# Nanobody variants against the Bqt4 APSES-type domain

The target was the HTH APSES-type domain of Schizosaccharomyces pombe bouquet formation protein 4 (Bqt4): EFPDGPATFVRLKCTNPESKVPHFLMRMAKDSSISATSMFRSAFPKATQEEEDLEMRWIRDNLNPIEDKRVAGLWVPPADALALAKDYSMTPFINALLEASSTPSTYATP

The starting binder was a 124-residue nanobody: DVQLVESGGGLVQPGGSLRLSCAASGFTFSDYNMSWFRQAPGKEREFIGAITASRGRTYYAVSEKGRFTISRDNSKNTLYLQMNSLRPEDTAVYYCAANRGLFIREDSSEWDYWGQGTLVTVSS

Predicted structure:
């Protein structure tokens, strides 16, 4: 939590058979904003940096990213995350992340 | 046998509007990303924008200033470009293109199928 403490995140582990490493979906506990950067990387682990940059530009131009420079990556409100989830075929994971408790780390295996 | 056929070009006055169509056949239209490019005399082919196969998300060139709108109708196998507030510098041959990539790319070499083009002339 900001302004006076470290940010509190809810994490959800996402296992993608195309990737050798685990990926985590991330939600801020306070406002339930979701990391679009983490969503993109989980959905498309083989995407190039250029492809990621174009998607982040699309998100900035078409959705409502959160302007908080204290956290890395591009974050969006829950409605925008659900729109992206439909594009990325991640809707059950994002629903689970949004429904998770804000206090302990939350894990779901796909 | 893939075909893309543009139509709707012609002479239009500055400030006017024009709607281009691109009729597609020979492939499953809903599986393909579609794009518009243009080429003015003496210039390189320029990306205008694209619309994805899935869910119809639109992407526009960074230089595009909101005068053009791309749409598609999968039931008619047709791609559209709505051009408003046309200027003489919009005079060009307009091309539609198609590919199957996961992501939109602005480089013309990344597009597999092309139409023959339709001429748009903006002049008083």
């Amino acid at each position: 939590e900001f302004p006076d403490g470290p940010a509190t995140f809810v994490r959800l582990k996402c296992t993608n058979p195309e990737s050798k490493v685990p990926h985590f979906l991330m939600r801020m506990a306070k406002d339930s904003s979701i990391s679009a950067t983490s969503m993109f990387r989980s959905a498309f682990p083989k995407a190039t940096q250029e492809e990621e940059d174009l998607e982040m530009r699309w998100i900035r131009d078409n959705l409502n990213p959160i302007e908080d420079k204290r956290v890395a990556g591009l974050w969006v409100p829950p409605a925008d995350a659900l729109a992206l989830a439909k594009d990325y075929s991640m809707t059950p994971f994002i629903n689970a992340l949004l429904e998770a408790s804000s206090t302990p780390s939350t894990y779901a295996t796909p | 046998d893939v075909q893309l056929v543009e139509s709707g070009g012609g002479l239009v006055q500055p400030g006017g509007s024009l709607r281009l169509s691109c009729a597609a056949s020979g492939f499953t239209f809903s599986d393909y990303n579609m794009s518009w490019f243009r080429q003015a005399p003496g210039k390189e082919r320029e990306f205008i924008g694209a619309i994805t196969a899935s869910r119809g998300r639109t992407y526009y060139a960074v230089s595009e200033k909101g005068r053009f709108t791309i749409s598609r109708d999968n039931s008619k196998n047709t791609l559209y470009l709505q051009m408003n507030s046309l200027r003489p510098e919009d005079t060009a041959v307009y091309y539609c293109a198609a590919n199957r990539g996961l992501f939109i790319r602005e480089d013309s070499s990344e597009w597999d199928y092309w139409g023959q083009g339709t001429l748009v002339t903006v002049s008083s």

The target site combined helical residues, both acidic (Glu50, Glu51, Glu55, Asp87) and hydrophobic (Phe40, Leu54, Trp58), with a loop bearing Phe44, Lys46 and Ala47. Numbering runs sequentially along each chain, without an antibody scheme. Every structure, gain, loss and neutral effect here was computed rather than measured.

Step 1. The CDR2 change p.Arg55Gly was made on the starting binder, which had no reliable pose to show contacts. Predicted binding was probably looser. The variant could not be placed either, leaving the cause unknown.

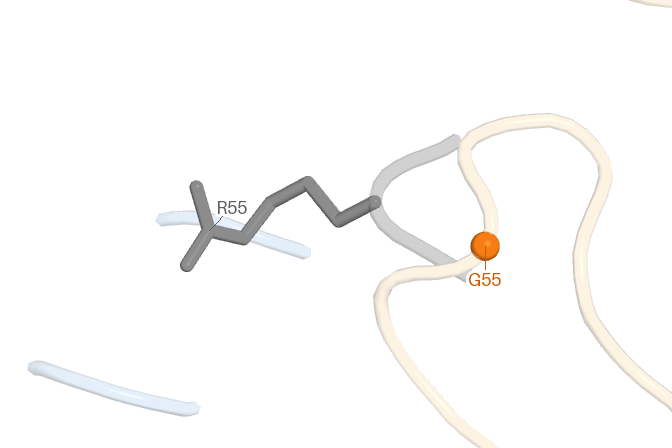
Overlay of p.Arg55Gly, with the old side chain gray and the new residue orange; target residues, blue in close-ups, were too distant to draw. Only one of the repeated predictions is pictured each time, with dashes for its possible hydrogen bonds; the discussion ignores those that don't recur across predictions.

Step 2. The change p.Arg55His put a mostly neutral ring at the same unplaced position. Modelled with the target, this variant was probably a weaker binder. Its pose was also uncertain, though both replacements may have suffered from losing arginine's charge or reach.

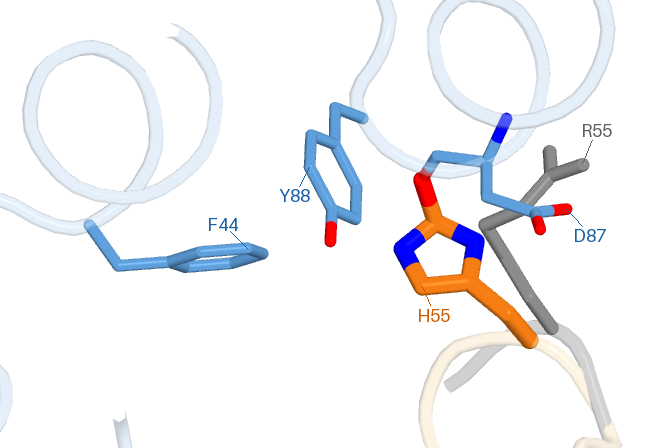
Overlay of p.Arg55His near target Phe44, Asp87 and Tyr88.

Step 3. In CDR3, p.Leu102Pro replaced a leucine whose contacts were unknown. This binder was expected to bind more avidly and became the working design. A credible pose emerged, with Pro102 against target Phe44. A more compact residue may have helped the loop settle there.

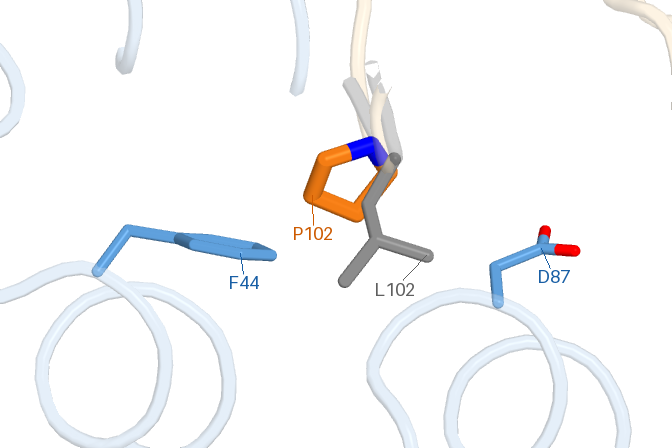
Overlay of p.Leu102Pro near target Phe44 and Asp87.

Step 4. Before p.Ser54Lys + p.Arg55Leu, the serine grazed target Asp87 and the arginine formed a salt bridge with it. The pair left predicted binding about as it was and was not kept. The pose shifted: Lys54 paired with target Glu51, and Leu55 lay against target Phe44, Glu55 and Tyr88. Binder Tyr59 switched hydrogen-bond partners while binder Arg57 and Thr58 lost contacts, so gains and losses plausibly cancelled.

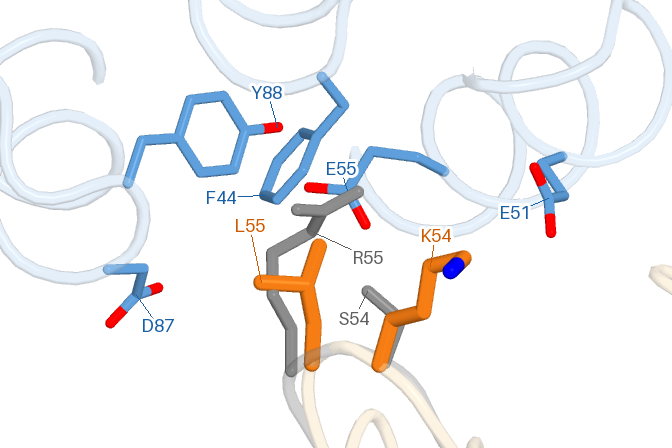
Overlay of p.Ser54Lys + p.Arg55Leu near target Phe44, Glu51, Glu55, Asp87 and Tyr88.

Step 5. The pair p.Arg55Asn + p.Phe103Ile replaced that arginine and a ring resting against target Phe40, Phe44 and Glu51. Computed binding was probably looser. Asn55 offered target Asp87 only a hydrogen bond, Ile103 kept just the two phenylalanine contacts, and binder Glu106 approached the like-charged target Glu50. Either change could have been responsible.

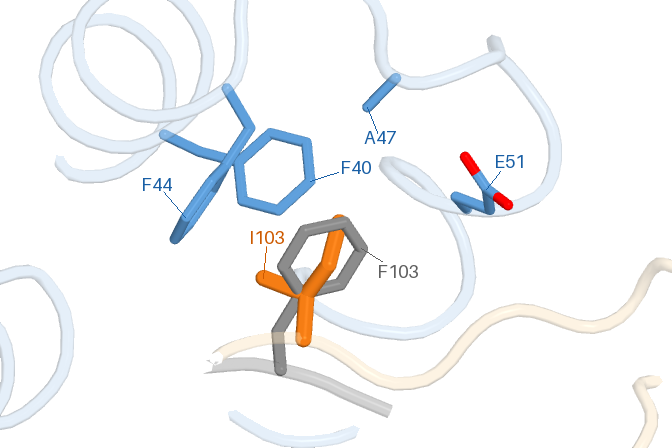
The p.Phe103Ile change beside target Phe40, Phe44, Ala47 and Glu51.

Step 6. In p.Ser54Gly + p.Arg57Asn, the serine had brushed target Asp87, while binder Arg57 had bridged target Glu55 and Asp87 and leaned on Trp58. The modelled variant seemed a far weaker binder. It had no dependable pose, and the two effects could not be separated.

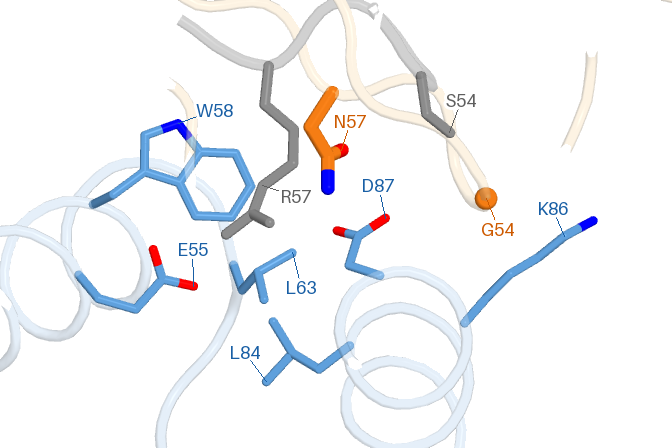
The p.Ser54Gly + p.Arg57Asn pair near target Glu55, Trp58 and Asp87.

Step 7. The pair p.Arg57Leu + p.Ile104Trp replaced the same arginine and an isoleucine that just reached target Leu54. This binder was expected to bind less avidly than the working design. Its placement was uncertain, so lost charge and added bulk remained only possible causes.

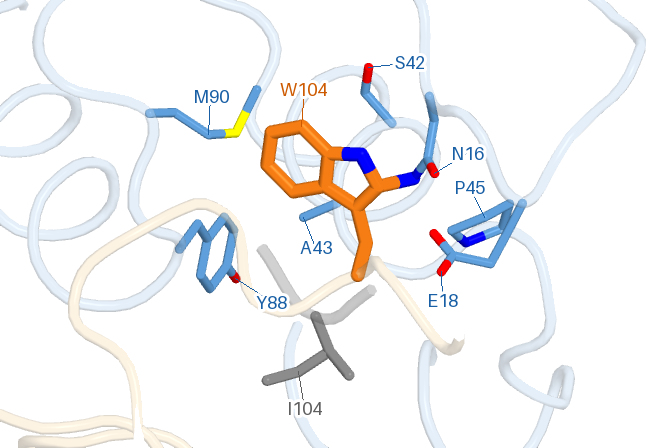
Overlay of p.Ile104Trp near target Ser42, Ala43, Pro45 and Tyr88.

Step 8. Before p.Pro102Ser + p.Glu106Leu, the proline touched target Phe44 and the glutamate target Leu54. Together the changes greatly strengthened predicted binding, and both entered the working design. Ser102 stayed against Phe44, while Leu106 packed with target Glu50 and Glu51 and hydrogen-bonded to Glu51 through its backbone. Framework Phe47 also reached target Leu54. Removing a negative charge beside an acidic helix plausibly helped, although neither change was tested alone.

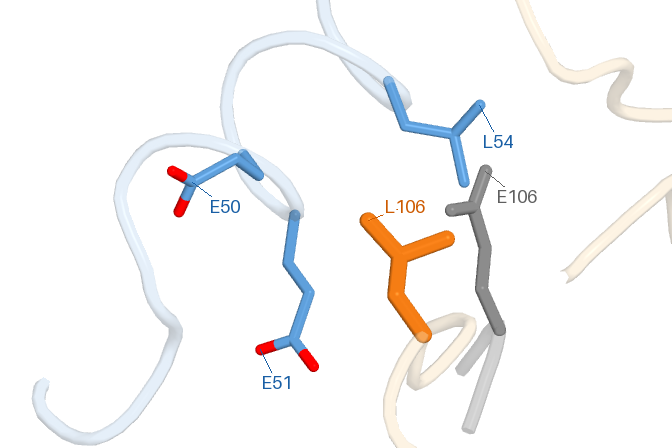
The p.Glu106Leu change beside target Glu50, Glu51 and Leu54.

Step 9. Alone, p.Arg57Asn replaced the arginine that engaged target Glu55, Asp87 and Trp58. The variant was predicted to bind much like the working design and was not kept. Asn57 retained only the Trp58 contact, suggesting that the salt bridges were dispensable here. The loss in step 6 may therefore have reflected binder Gly54 or the earlier CDR3.

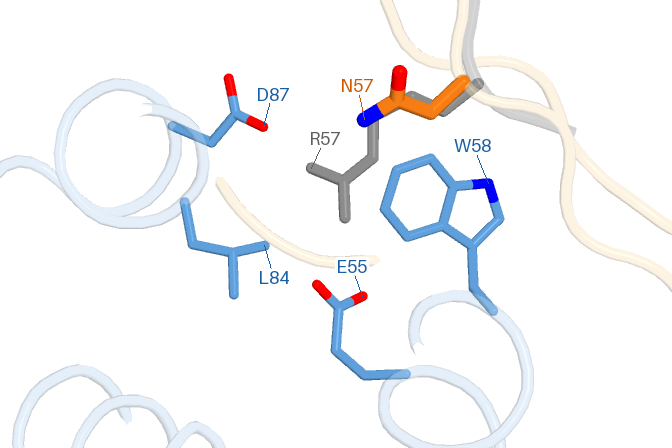
The p.Arg57Asn change beside target Glu55, Trp58, Leu84 and Asp87.

Step 10. With p.Arg57Val, a branched hydrophobic residue faced the same target partners. In the model, it seemed a far weaker binder. Val57 still touched target Trp58, but binder Thr58 lost its backbone hydrogen bond to that tryptophan, and binder Phe47 left target Leu54. Since asparagine had also given up the salt bridges, valine's shape or lack of polarity was the likelier cause.

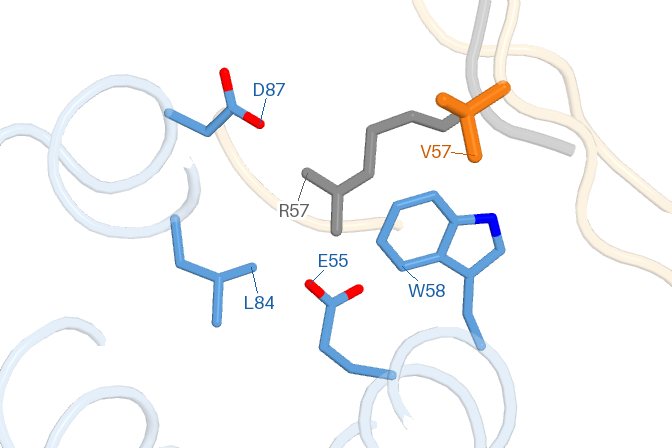
The p.Arg57Val change beside target Glu55, Trp58, Leu84 and Asp87.

Step 11. The pair p.Arg57Met + p.Tyr59Phe altered that arginine and a tyrosine that lay across target Leu54, Glu55 and Trp58, hydrogen-bonding to Glu55. This binder was expected to bind far less avidly. No trustworthy pose remained. Phenylalanine lacks tyrosine's hydrogen-bonding hydroxyl, but methionine could also have contributed.

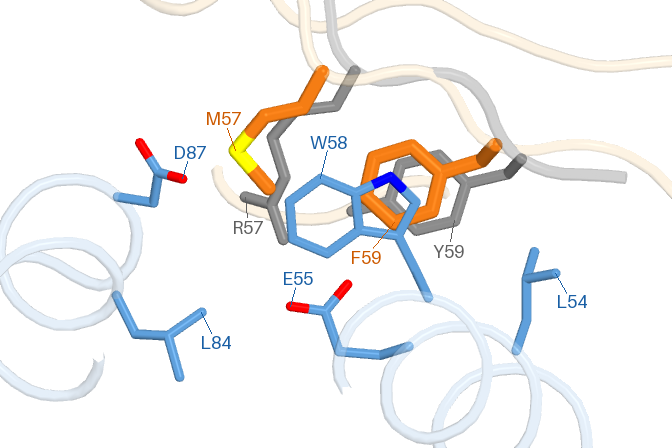
The p.Arg57Met + p.Tyr59Phe pair near target Leu54, Glu55, Trp58 and Asp87.

Step 12. The pair p.Arg57Val + p.Tyr59Phe replaced the same two partners of target Glu55 and Trp58. It greatly weakened predicted binding and left the pose unresolved. Valine alone had already been costly, so this said little about the hydroxyl.

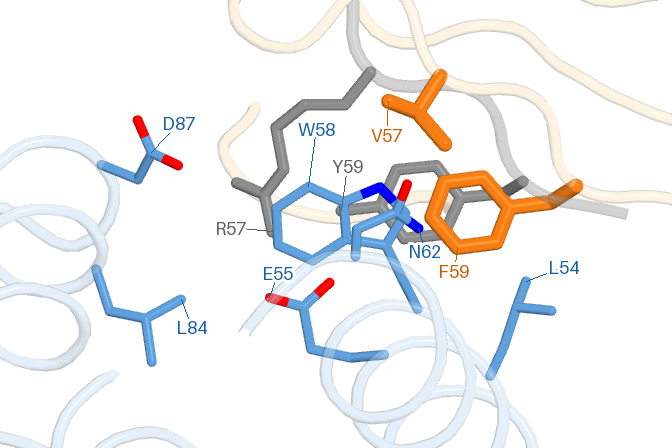
The p.Arg57Val + p.Tyr59Phe pair near target Leu54, Glu55, Trp58 and Asp87.

Step 13. In CDR3, p.Arg105His replaced an arginine that both packed and formed a salt bridge with target Glu51. Computed binding was about as tight as before, and the working design stood. His105 only skimmed Glu51, suggesting that this bridge added little, as is common when water competes for surface charges.

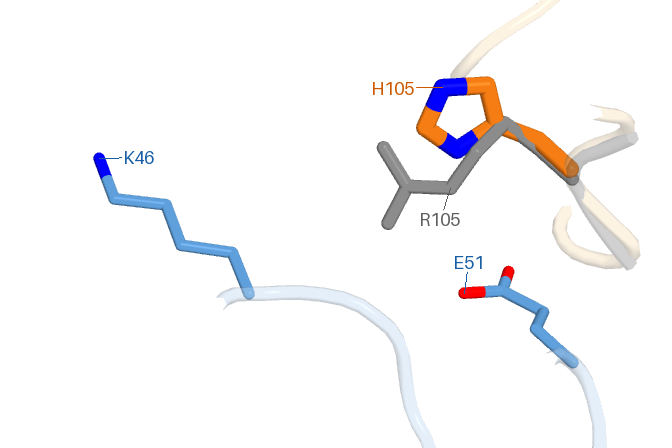
The p.Arg105His change beside target Lys46 and Glu51.

Step 14. Before p.Arg55Glu + p.Leu106Arg, the arginine paired with target Asp87 and the leucine sat against target Glu50 and Glu51. The modelled variant appeared a far weaker binder and could not be placed reliably. Glutamate may have repelled Asp87, or arginine may have fitted the leucine's position poorly despite its complementary charge.

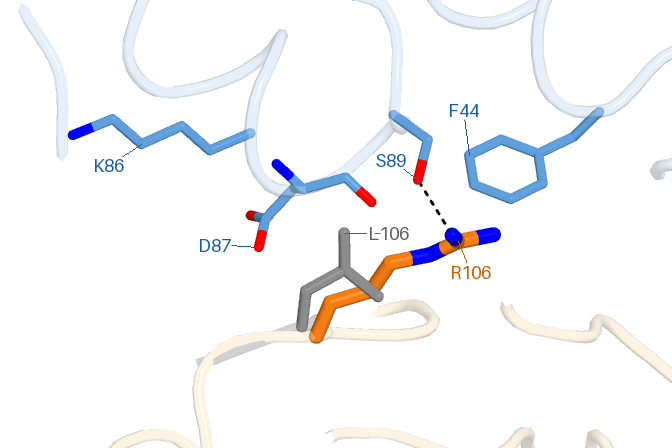
Overlay of p.Leu106Arg near target Phe44, Lys86, Asp87 and Ser89.

Step 15. The pair p.Arg57Trp + p.Leu106His put rings where the arginine had met target Glu55, Trp58 and Asp87, and the leucine target Glu50 and Glu51. This binder was expected to bind far less avidly. With the pose uncertain, contacts offered no explanation.

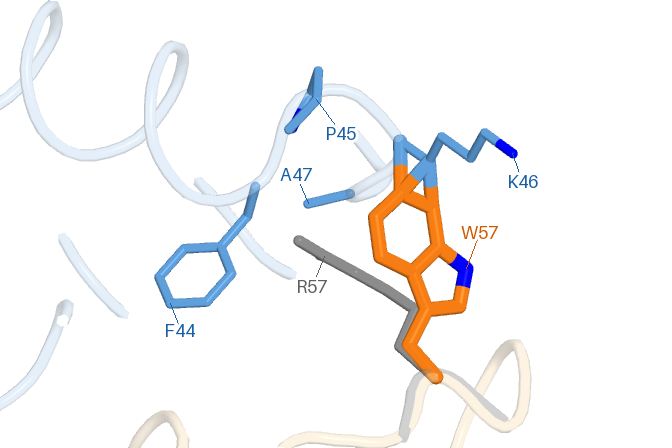
Overlay of p.Arg57Trp near target Phe44, Pro45, Lys46 and Ala47.

Step 16. In p.Gly101Glu + p.Asp107Ser, the glycine had made no consistent contact and the aspartate had grazed target Glu51. The pair slightly strengthened predicted binding and was kept. Glu101 formed a salt bridge with target Lys46, while Ser107 remained marginal at Glu51. The new bridge, the removal of an acid near Glu51, or both could have helped.

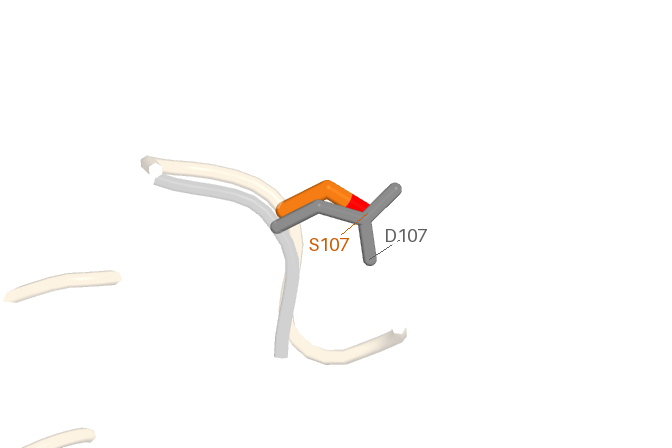
The p.Asp107Ser change, with no target residue near enough to draw.

The best design carried p.Gly101Glu + p.Leu102Ser + p.Glu106Leu + p.Asp107Ser, had a confidently modelled interface, and was predicted to bind far better than the start: DVQLVESGGGLVQPGGSLRLSCAASGFTFSDYNMSWFRQAPGKEREFIGAITASRGRTYYAVSEKGRFTISRDNSKNTLYLQMNSLRPEDTAVYYCAANRESFIRLSSSEWDYWGQGTLVTVSS

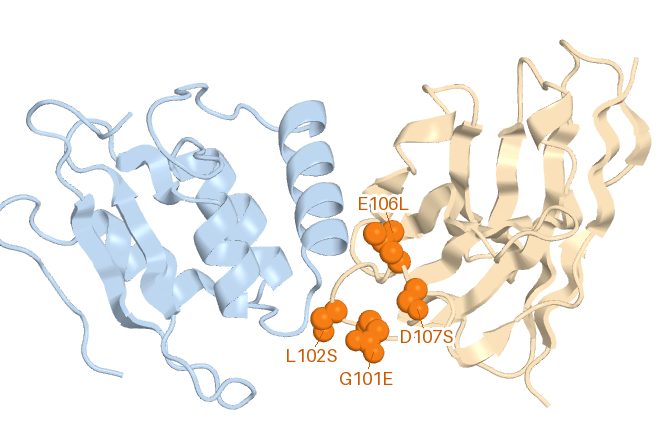
The final complex, with the target pale blue, the binder pale orange and side chains differing from the start as orange spheres.

The predictions favored a CDR3 matched to the target's local charges: Glu101 facing target Lys46, and uncharged Leu106 and Ser107 beside the acidic helix, although these changes all came in pairs. They also favored a compact residue at binder position 102, against target Phe44. Binder Phe103 supplied aromatic packing with target Phe40 and Phe44, binder Ile104 and Phe47 covered target Leu54, and position 105 tolerated histidine.

In CDR2, the predictions favored Arg55 opposite target Asp87, arginine or asparagine at position 57 against target Trp58, and Tyr59 across the helix. Backbone hydrogen bonds tied binder Thr58 to target Trp58 and binder Tyr60 to target Arg57. The clearest single change to avoid was valine at binder position 57. Other hydrophobic residues there, phenylalanine at 59, glutamate at 55, and charged residues or histidine at 106 were disfavored too, though only on the evidence of paired changes.